Q: The target is a BolA/IbaG family iron-sulfur metabolism protein, with this sequence: MNQEELQAFLSEKLPDCSIRVSSPDGYHFEAEVVGERFEGMNRVKRQQTVYAVVSHLLADNTVHALSLKVRTPGEL

The starting nanobody, numbered sequentially along its chain, is: QVQLVESGGGSVQAGGSLRLSCAASGRTVSDLLMAWFRQAPGKERENVAVIMWYGDRTYYAESVKGRFTISRDNAKNTVYLQMNSLKPEDTAVYYCAALELGDTLSFQPSAMDYWGQGTQVTVSS

Here is the predicted structure of the unmutated complex.
């Protein structure tokens, strides 16, 4: 999997968010997820929301690690 | 400062059940991602099951899905692996592991912050 494929996948599953993904090696990924839906959520809940749509990729080893920054538009 | 101690391993015939326990000290298990790994002789250590922080979200390796259940008991600060319908290929040393809440999620062994010493499970035909 490459960064464009993960970015498209996340955009499909979280259509109300702006998503940017980078990966130097196709196994370790960084994603910035920005969406109004995260307003009022603490860090744990934000991460759980995003991880819920991708954790199967970690379970099957398609993705080895995913680092997240999850923000609202007001926090930019 | 976090210590993890597994128990409940042993020998069982194929089709049988075992429940493994992982008692934690130094941290509350709900604040950690908790996971079970196993390593058969000559094989790499593999993730078997995960329970996420604060947890009702669980994930399983395909080879154990529908047979194994991970759960957490906060009052005892303990995580369990219920193993049903055991097969000889489930024979391995089973390890409890934990990952601190942080910016990165990974189920790889190299990412885990804390490890138990392991408990042997042997399934005979």
């Amino acid at each position: 999997m490459n960064q464009e494929e993960l970015q498209a996948f996340l955009s499909e599953k979280l259509p109300d968010c702006s998503i940017r993904v980078s990966s130097p090696d196709g196994y370790h990924f960084e994603a910035e997820v920005v969406g109004e839906r995260f307003e009022g959520m603490n860090r744990v809940k934000r991460q759980q929301t995003v991880y819920a749509v991708v954790s199967h990729l970690l379970a099957d080893n398609t993705v080895h690690a995913l680092s997240l920054k999850v923000r609202t538009p007001g926090e930019l | 400062q976090v210590q993890l101690v597994e128990s409940g391993g042993g020998s069982v015939q194929a089709g049988g059940s075992l429940r493994l326990s992982c008692a934690a000290s130094g941290r509350t298990v709900s604040d950690l991602l908790m996971a079970w790994f196993r390593q058969a002789p000559g094989k790499e250590r593999e993730n078997v099951a995960v329970i996420m922080w604060y947890g009702d979200r669980t994930y399983y390796a395909e080879s154990v899905k529908g047979r194994f259940t991970i759960s957490r008991d906060n009052a005892k600060n303990t995580v369990y692996l219920q193993m049903n319908s055991l097969k000889p290929e489930d024979t391995a040393v089973y390890y409890c592991a934990a990952l601190e809440l942080g910016d990165t999620l990974s189920f790889q062994p190299s990412a885990m912050d804390y490890w138990g010493q392991g408990t042997q499970v042997t399934v005979s035909s």

A: Every structure and binding effect discussed here is computed, and none is measured.

Q: Is Leu101Phe, in the binder's CDR3, predicted to be good or bad for binding?

A: Good, and this mutant becomes the running best. Leucine rests against only Val44 on a target helix, whereas phenylalanine also reaches the neighboring Arg43 and Gln47. The broad ring probably covers more of this patch, including the nonpolar stems of those polar side chains.

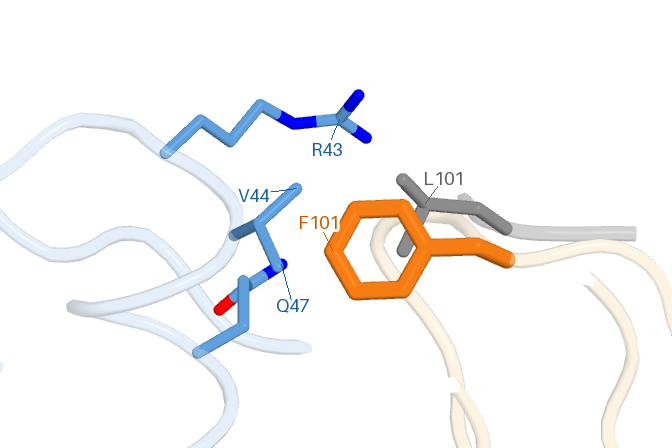
Leu101Phe beside target Arg43, Val44 and Gln47, with the old side chain gray, the new one orange and target residues blue. Only one of the repeated predictions is pictured each time, with dashes for its possible hydrogen bonds; the discussion ignores those that don't recur across predictions.

Q: Would the predictions class Leu105Met, also in CDR3, as affinity-enhancing, affinity-reducing or neutral?

A: Strongly affinity-reducing. Leucine nestles against target Tyr51 and Leu58, while its backbone hydrogen-bonds to target Tyr51 and Leu66. With methionine, the binder has no reliable modelled placement. Both residues are hydrophobic, so leucine's branched shape may matter.

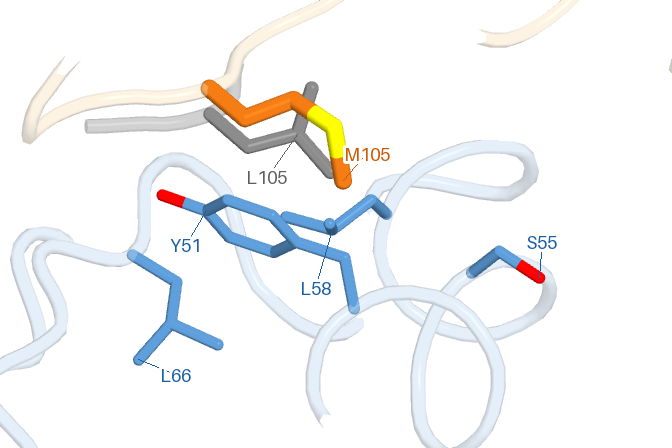
Leu105Met with target Tyr51, Ser55, Leu58 and Leu66.

Q: Is Phe101Arg a predicted gain, a loss or neutral for binding?

A: A large loss. Arginine only grazes target Val44 and gives up the ring's contacts with Arg43 and Gln47. Binder Trp53 also loses touch with target Tyr51. A positive charge is probably unwelcome so near target Arg43.

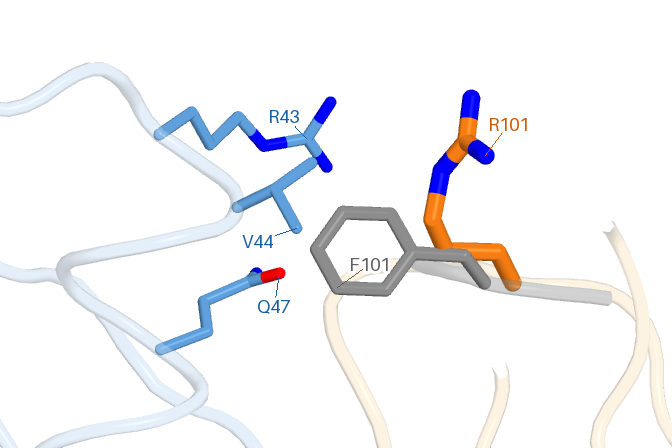
Phe101Arg with target Arg43, Val44 and Gln47.

Q: Which way does predicted affinity move with Gly102Tyr/Thr104Lys?

A: Sharply downward. In the running best, the Gly102 backbone hydrogen-bonds to target Gln47, and Thr104 lies against and hydrogen-bonds to Ser67 on a target strand. The mutant has no dependable docked structure. Either larger side chain could crowd this stretch of CDR3, and their effects cannot be separated.

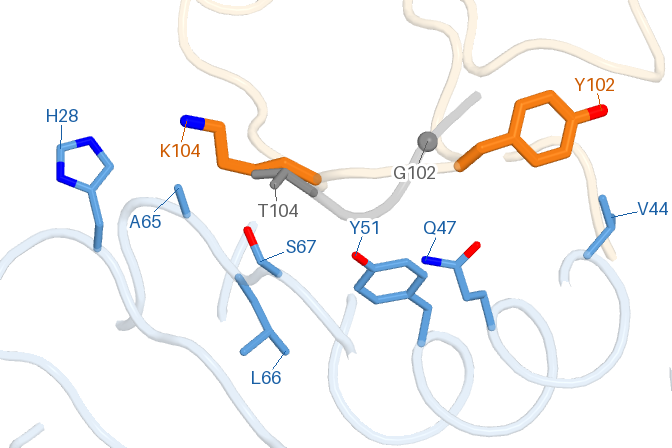
Gly102Tyr/Thr104Lys amid target residues including Gln47, Tyr51 and Ser67.

Q: Should Tyr59Trp, in CDR2, be good or bad for modelled binding?

A: Bad. Tyrosine leans on target Ser55, while tryptophan contacts target Ala59 instead. The bigger ring may be too bulky to settle in the same place on the helix.

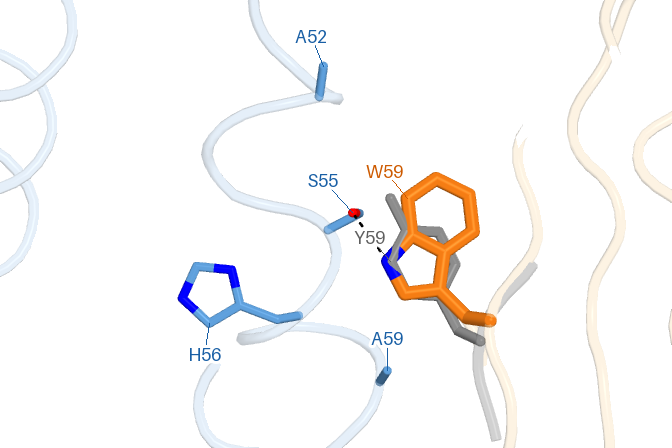
Tyr59Trp with target Ala52, Ser55, His56 and Ala59.

Q: How is Gly102Pro classified for predicted affinity?

A: Affinity-reducing, by a wide margin. The backbone hydrogen bond to target Gln47 survives, but other CDR3 contacts suffer. Binder Asp103 loses a hydrogen bond to Gln47, and binder Thr104 and Gln108 no longer fit snugly against target Ser67 and His64, respectively. Glycine may allow a close approach or a backbone shape that proline cannot match.

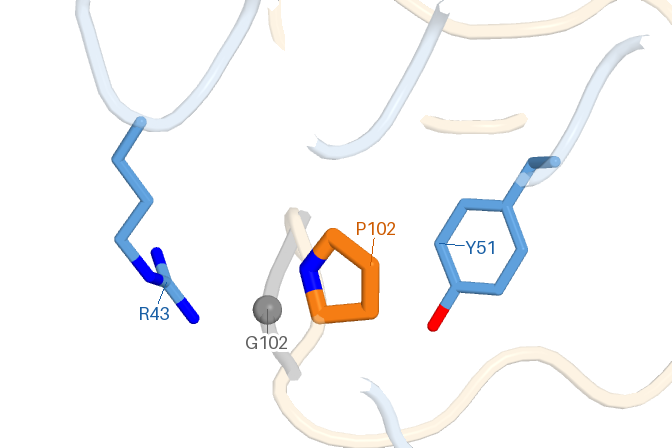
Gly102Pro with target Arg43 and Tyr51.

Q: What label does Gly102Leu/Leu105Trp get for computed binding: gain, loss or neutral?

A: Loss, and a heavy one. No trustworthy arrangement of the complex emerges, so the old contacts with target Gln47, Tyr51, Leu58 and Leu66 cannot be followed. Both mutations add bulk where the loop meets the target, and either could be responsible.

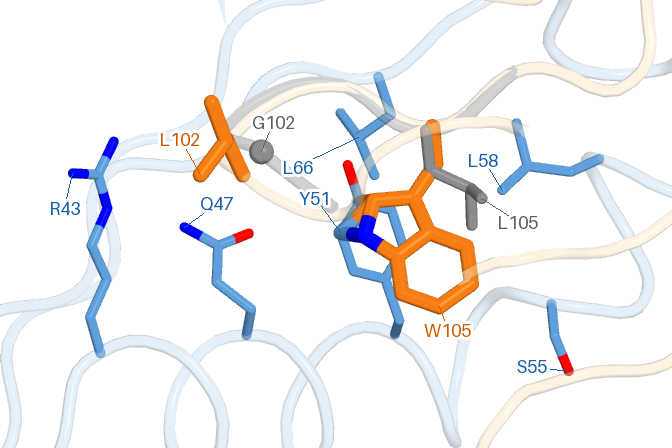
Gly102Leu/Leu105Trp amid target residues including Gln47, Tyr51, Leu58 and Leu66.

Q: Where does Tyr54Gly, in CDR2, take the expected affinity?

A: Downward. Tyrosine covers target Val44, while glycine has no side chain and merely brushes target Gln48. Losing that hydrophobic contact is a plausible cost.

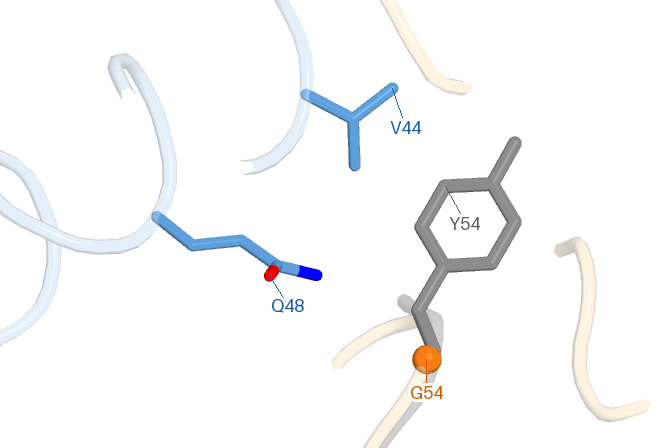
Tyr54Gly with target Val44 and Gln48.

Q: Is Tyr54His good or bad for predicted binding?

A: Bad. Histidine still sits against target Val44, so the contacts alone do not explain the drop. Its smaller, more polar ring may be a poorer partner for valine, which would fit the glycine result too.

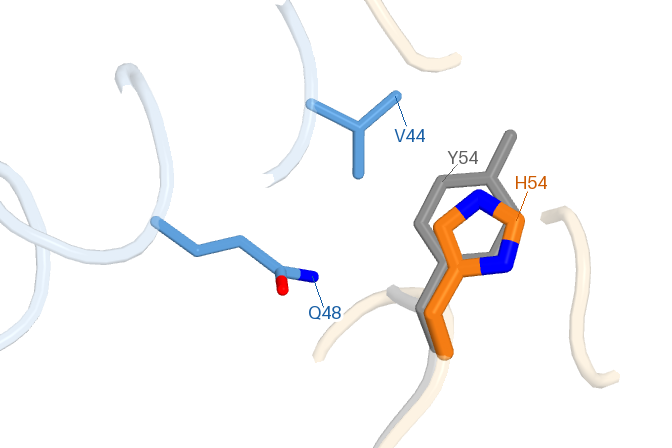
Tyr54His with target Val44 and Gln48.

Q: Is Leu105Tyr expected to enhance affinity, reduce it or be neutral?

A: To reduce it greatly. Tyrosine keeps the contact with target Tyr51 and the backbone pairing with Leu66, and it newly reaches Leu68 and Gln47, hydrogen-bonding to the latter. However, the Leu58 contact and the backbone bond to Tyr51 disappear, as does binder Asp103's bond to Gln47. The new contacts apparently cannot replace leucine's fit.

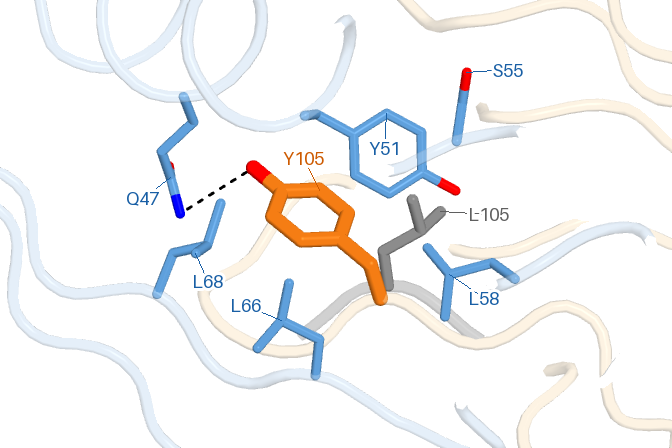
Leu105Tyr amid target residues including Gln47, Tyr51, Leu58 and Leu68.

Q: Does Gly102Met count as a gain, a loss or neutral in modelled binding?

A: A large loss. The backbone still bonds to target Gln47, but binder Phe101 parts from target Arg43, and binder Trp53 from target Tyr51. Since flexible methionine fares as poorly as rigid proline, this position probably has little tolerance for a side chain.

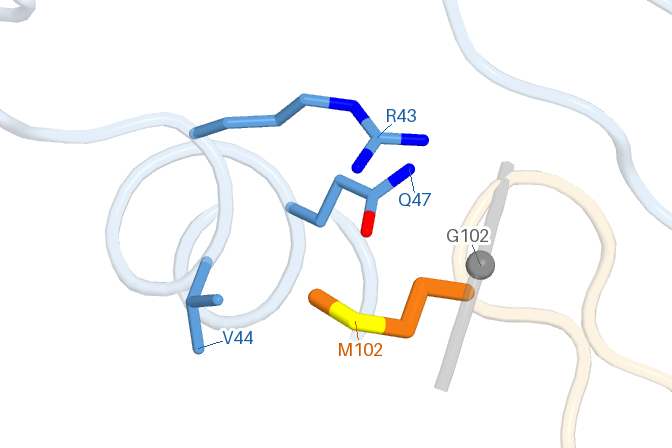
Gly102Met with target Arg43, Val44 and Gln47.

Q: In which direction does Leu105Gln shift computed affinity?

A: Far downward, with no convincing bound position for the binder. Glutamine offers a polar amide where leucine meets target Tyr51 and Leu58. Burying an amide among such groups is usually costly, though the methionine result suggests that shape matters as well.

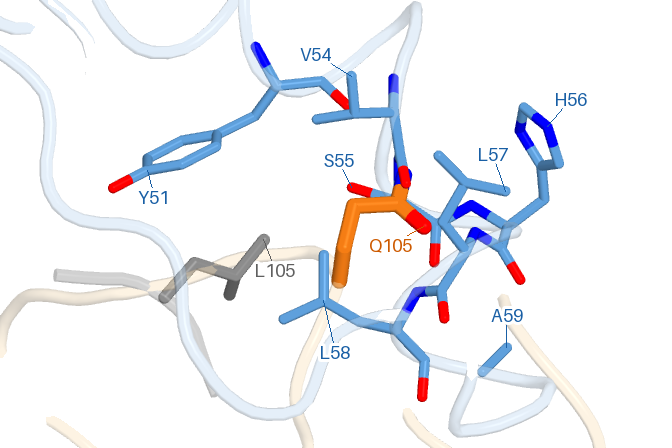
Leu105Gln laid onto the earlier design's pose, amid target residues including Tyr51, Ser55 and Leu58.

Q: Do the predictions make Gly55Tyr/Tyr59Val, both in CDR2, good or bad for binding?

A: Good, and both mutations join Phe101 in the running best. Binder Gly55 has no lasting contact, whereas tyrosine there lies across target Val44 and Gln48. Val59 keeps the contact with target Ser55. Binder Met52 now meets target Gln48, and binder Arg57 gains hydrogen bonds to target Ser55 and the Ala52 backbone, although binder Asp103 loses its bond to Gln47. Wider coverage of the helix may explain the gain, but neither mutation can be credited alone.

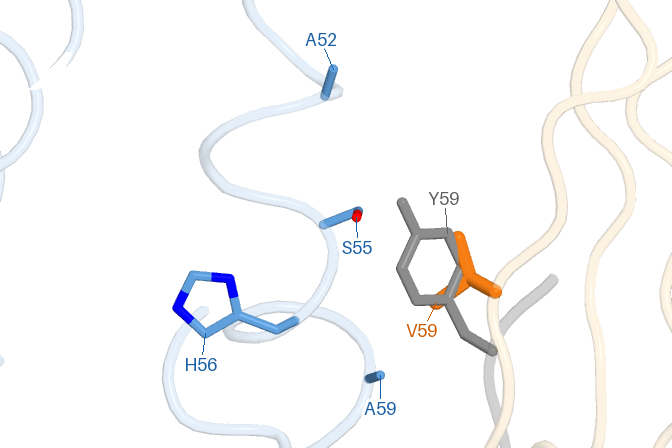
Tyr59Val with target Ala52, Ser55, His56 and Ala59.

Q: Which predicted class fits Arg57Met/Asp103Leu: affinity-enhancing, affinity-reducing or neutral?

A: Affinity-reducing. In CDR2, methionine still touches target Ala52 but lacks arginine's hydrogen bonds to Ala52 and Ser55. In CDR3, leucine preserves the backbone bonds to target Tyr51 and Leu68 but cannot form aspartate's salt bridge with Arg43. Either polar loss could account for the decline.

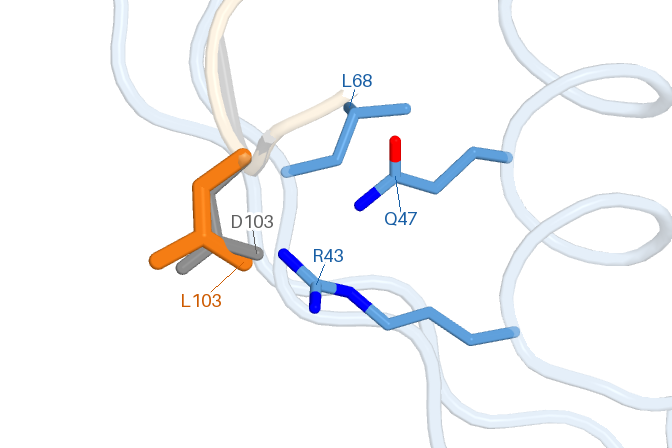
Asp103Leu with target Arg43, Gln47 and Leu68.

Q: Gain, loss or neutral: what is the binding prediction for Phe101Tyr?

A: Gain, so Tyr101 enters the running best. The ring keeps its contacts with target Arg43, Val44 and Gln47, and the residue now hydrogen-bonds to Gln47. Tyrosine's hydroxyl seems well suited to a patch that mixes nonpolar surface with polar groups.

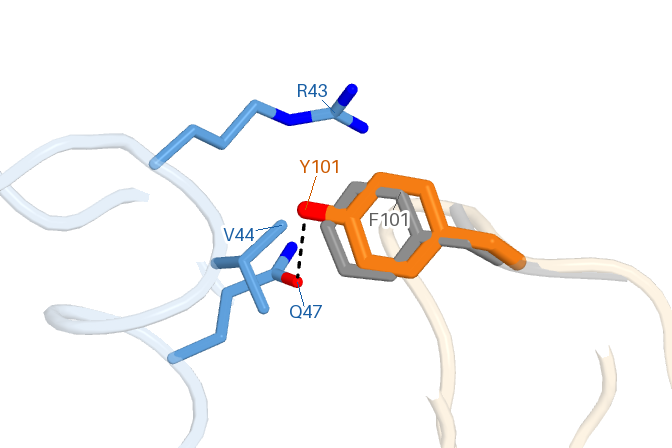
Phe101Tyr with target Arg43, Val44 and Gln47.

Q: Which way is affinity expected to go with Leu105Val?

A: Downward. Valine retains the backbone bonds and the contact with target Tyr51, but appears too short to reach Leu58. Binder Trp53 also loses its contact with Tyr51, and a new hydrogen bond from binder Tyr101 to target Arg43 does not make up the difference.

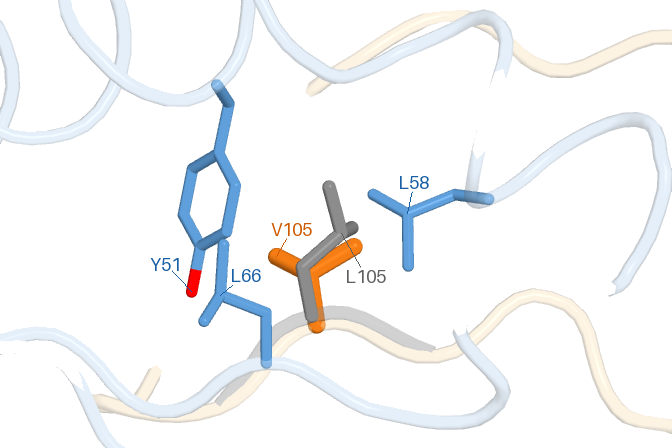
Leu105Val with target Tyr51, Leu58 and Leu66.

Q: Is Arg57Lys/Phe107Met computed to be good or bad for binding?

A: Bad. Lysine keeps the charge but holds none of arginine's contacts with target Ala52 and Ser55. Methionine, in CDR3, still meets target Leu58 and Ala59. Binder Gln108 trades its hydrogen bond to target Asn61 for simple contact, and binder Tyr55 reaches target Lys45. Losing arginine's hydrogen bonds is a plausible cause, but losing the phenylalanine ring may also contribute.

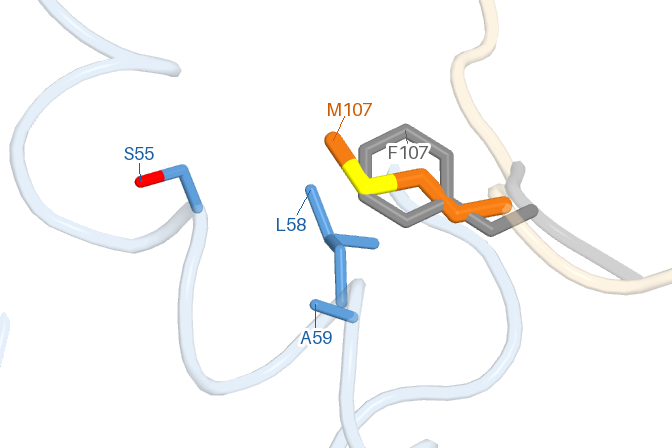
Phe107Met with target Ser55, Leu58 and Ala59.

Q: How would the predictions classify the effect of Tyr54Thr/Leu105Ile on affinity?

A: Strongly affinity-reducing. Threonine still touches target Val44. Isoleucine keeps the backbone bonds and the contact with target Tyr51 but, like valine, misses Leu58. Binder Trp53 separates from Tyr51 and binder Tyr101 loses its hydrogen bond to target Gln47, while binder Tyr55 picks up target Lys45. Both positions are sensitive to single mutations, so both may contribute here.

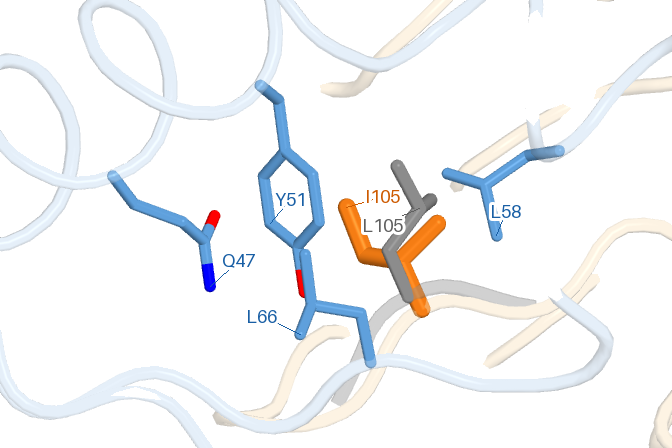
Leu105Ile with target Gln47, Tyr51, Leu58 and Leu66.

Q: Which design comes out best overall?

A: The one carrying Gly55Tyr/Tyr59Val/Leu101Tyr relative to the start. It is predicted to bind far better than the starting nanobody, and its interface is modelled with confidence. Its sequence is: QVQLVESGGGSVQAGGSLRLSCAASGRTVSDLLMAWFRQAPGKERENVAVIMWYYDRTVYAESVKGRFTISRDNAKNTVYLQMNSLKPEDTAVYYCAALEYGDTLSFQPSAMDYWGQGTQVTVSS

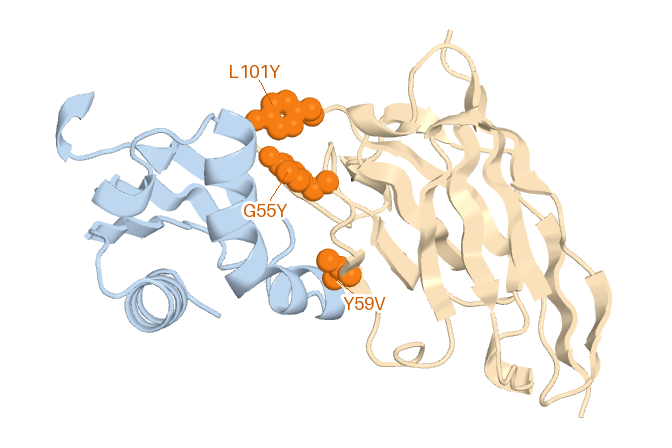
The whole final complex, with the target pale blue, the binder pale orange and the side chains that differ from the start as orange spheres.

Q: What does this target want from a binder?

A: The predictions favor a CDR3 whose backbone pairs with the target strand at Leu66 and Leu68 while its side chains fit the adjacent helical surface. Binder position 105 calls for leucine, reaching both target Tyr51 and Leu58, and position 102 for glycine. Position 101 prefers an aromatic ring over target Arg43, Val44 and Gln47, with tyrosine the best of those tried.

In CDR2, the predictions favor tyrosine at 54 against target Val44, and the combination of Tyr55 and Val59. Binder Arg57, Asp103, Thr104 and Phe107 also look worth keeping, for their hydrogen bonds, salt bridge and hydrophobic contact, though they are changed only in paired mutations.

The changes to avoid, on these predictions, are a side chain at 102, arginine at 101, tryptophan at 59, a smaller residue at 54 and even conservative replacements of Leu105.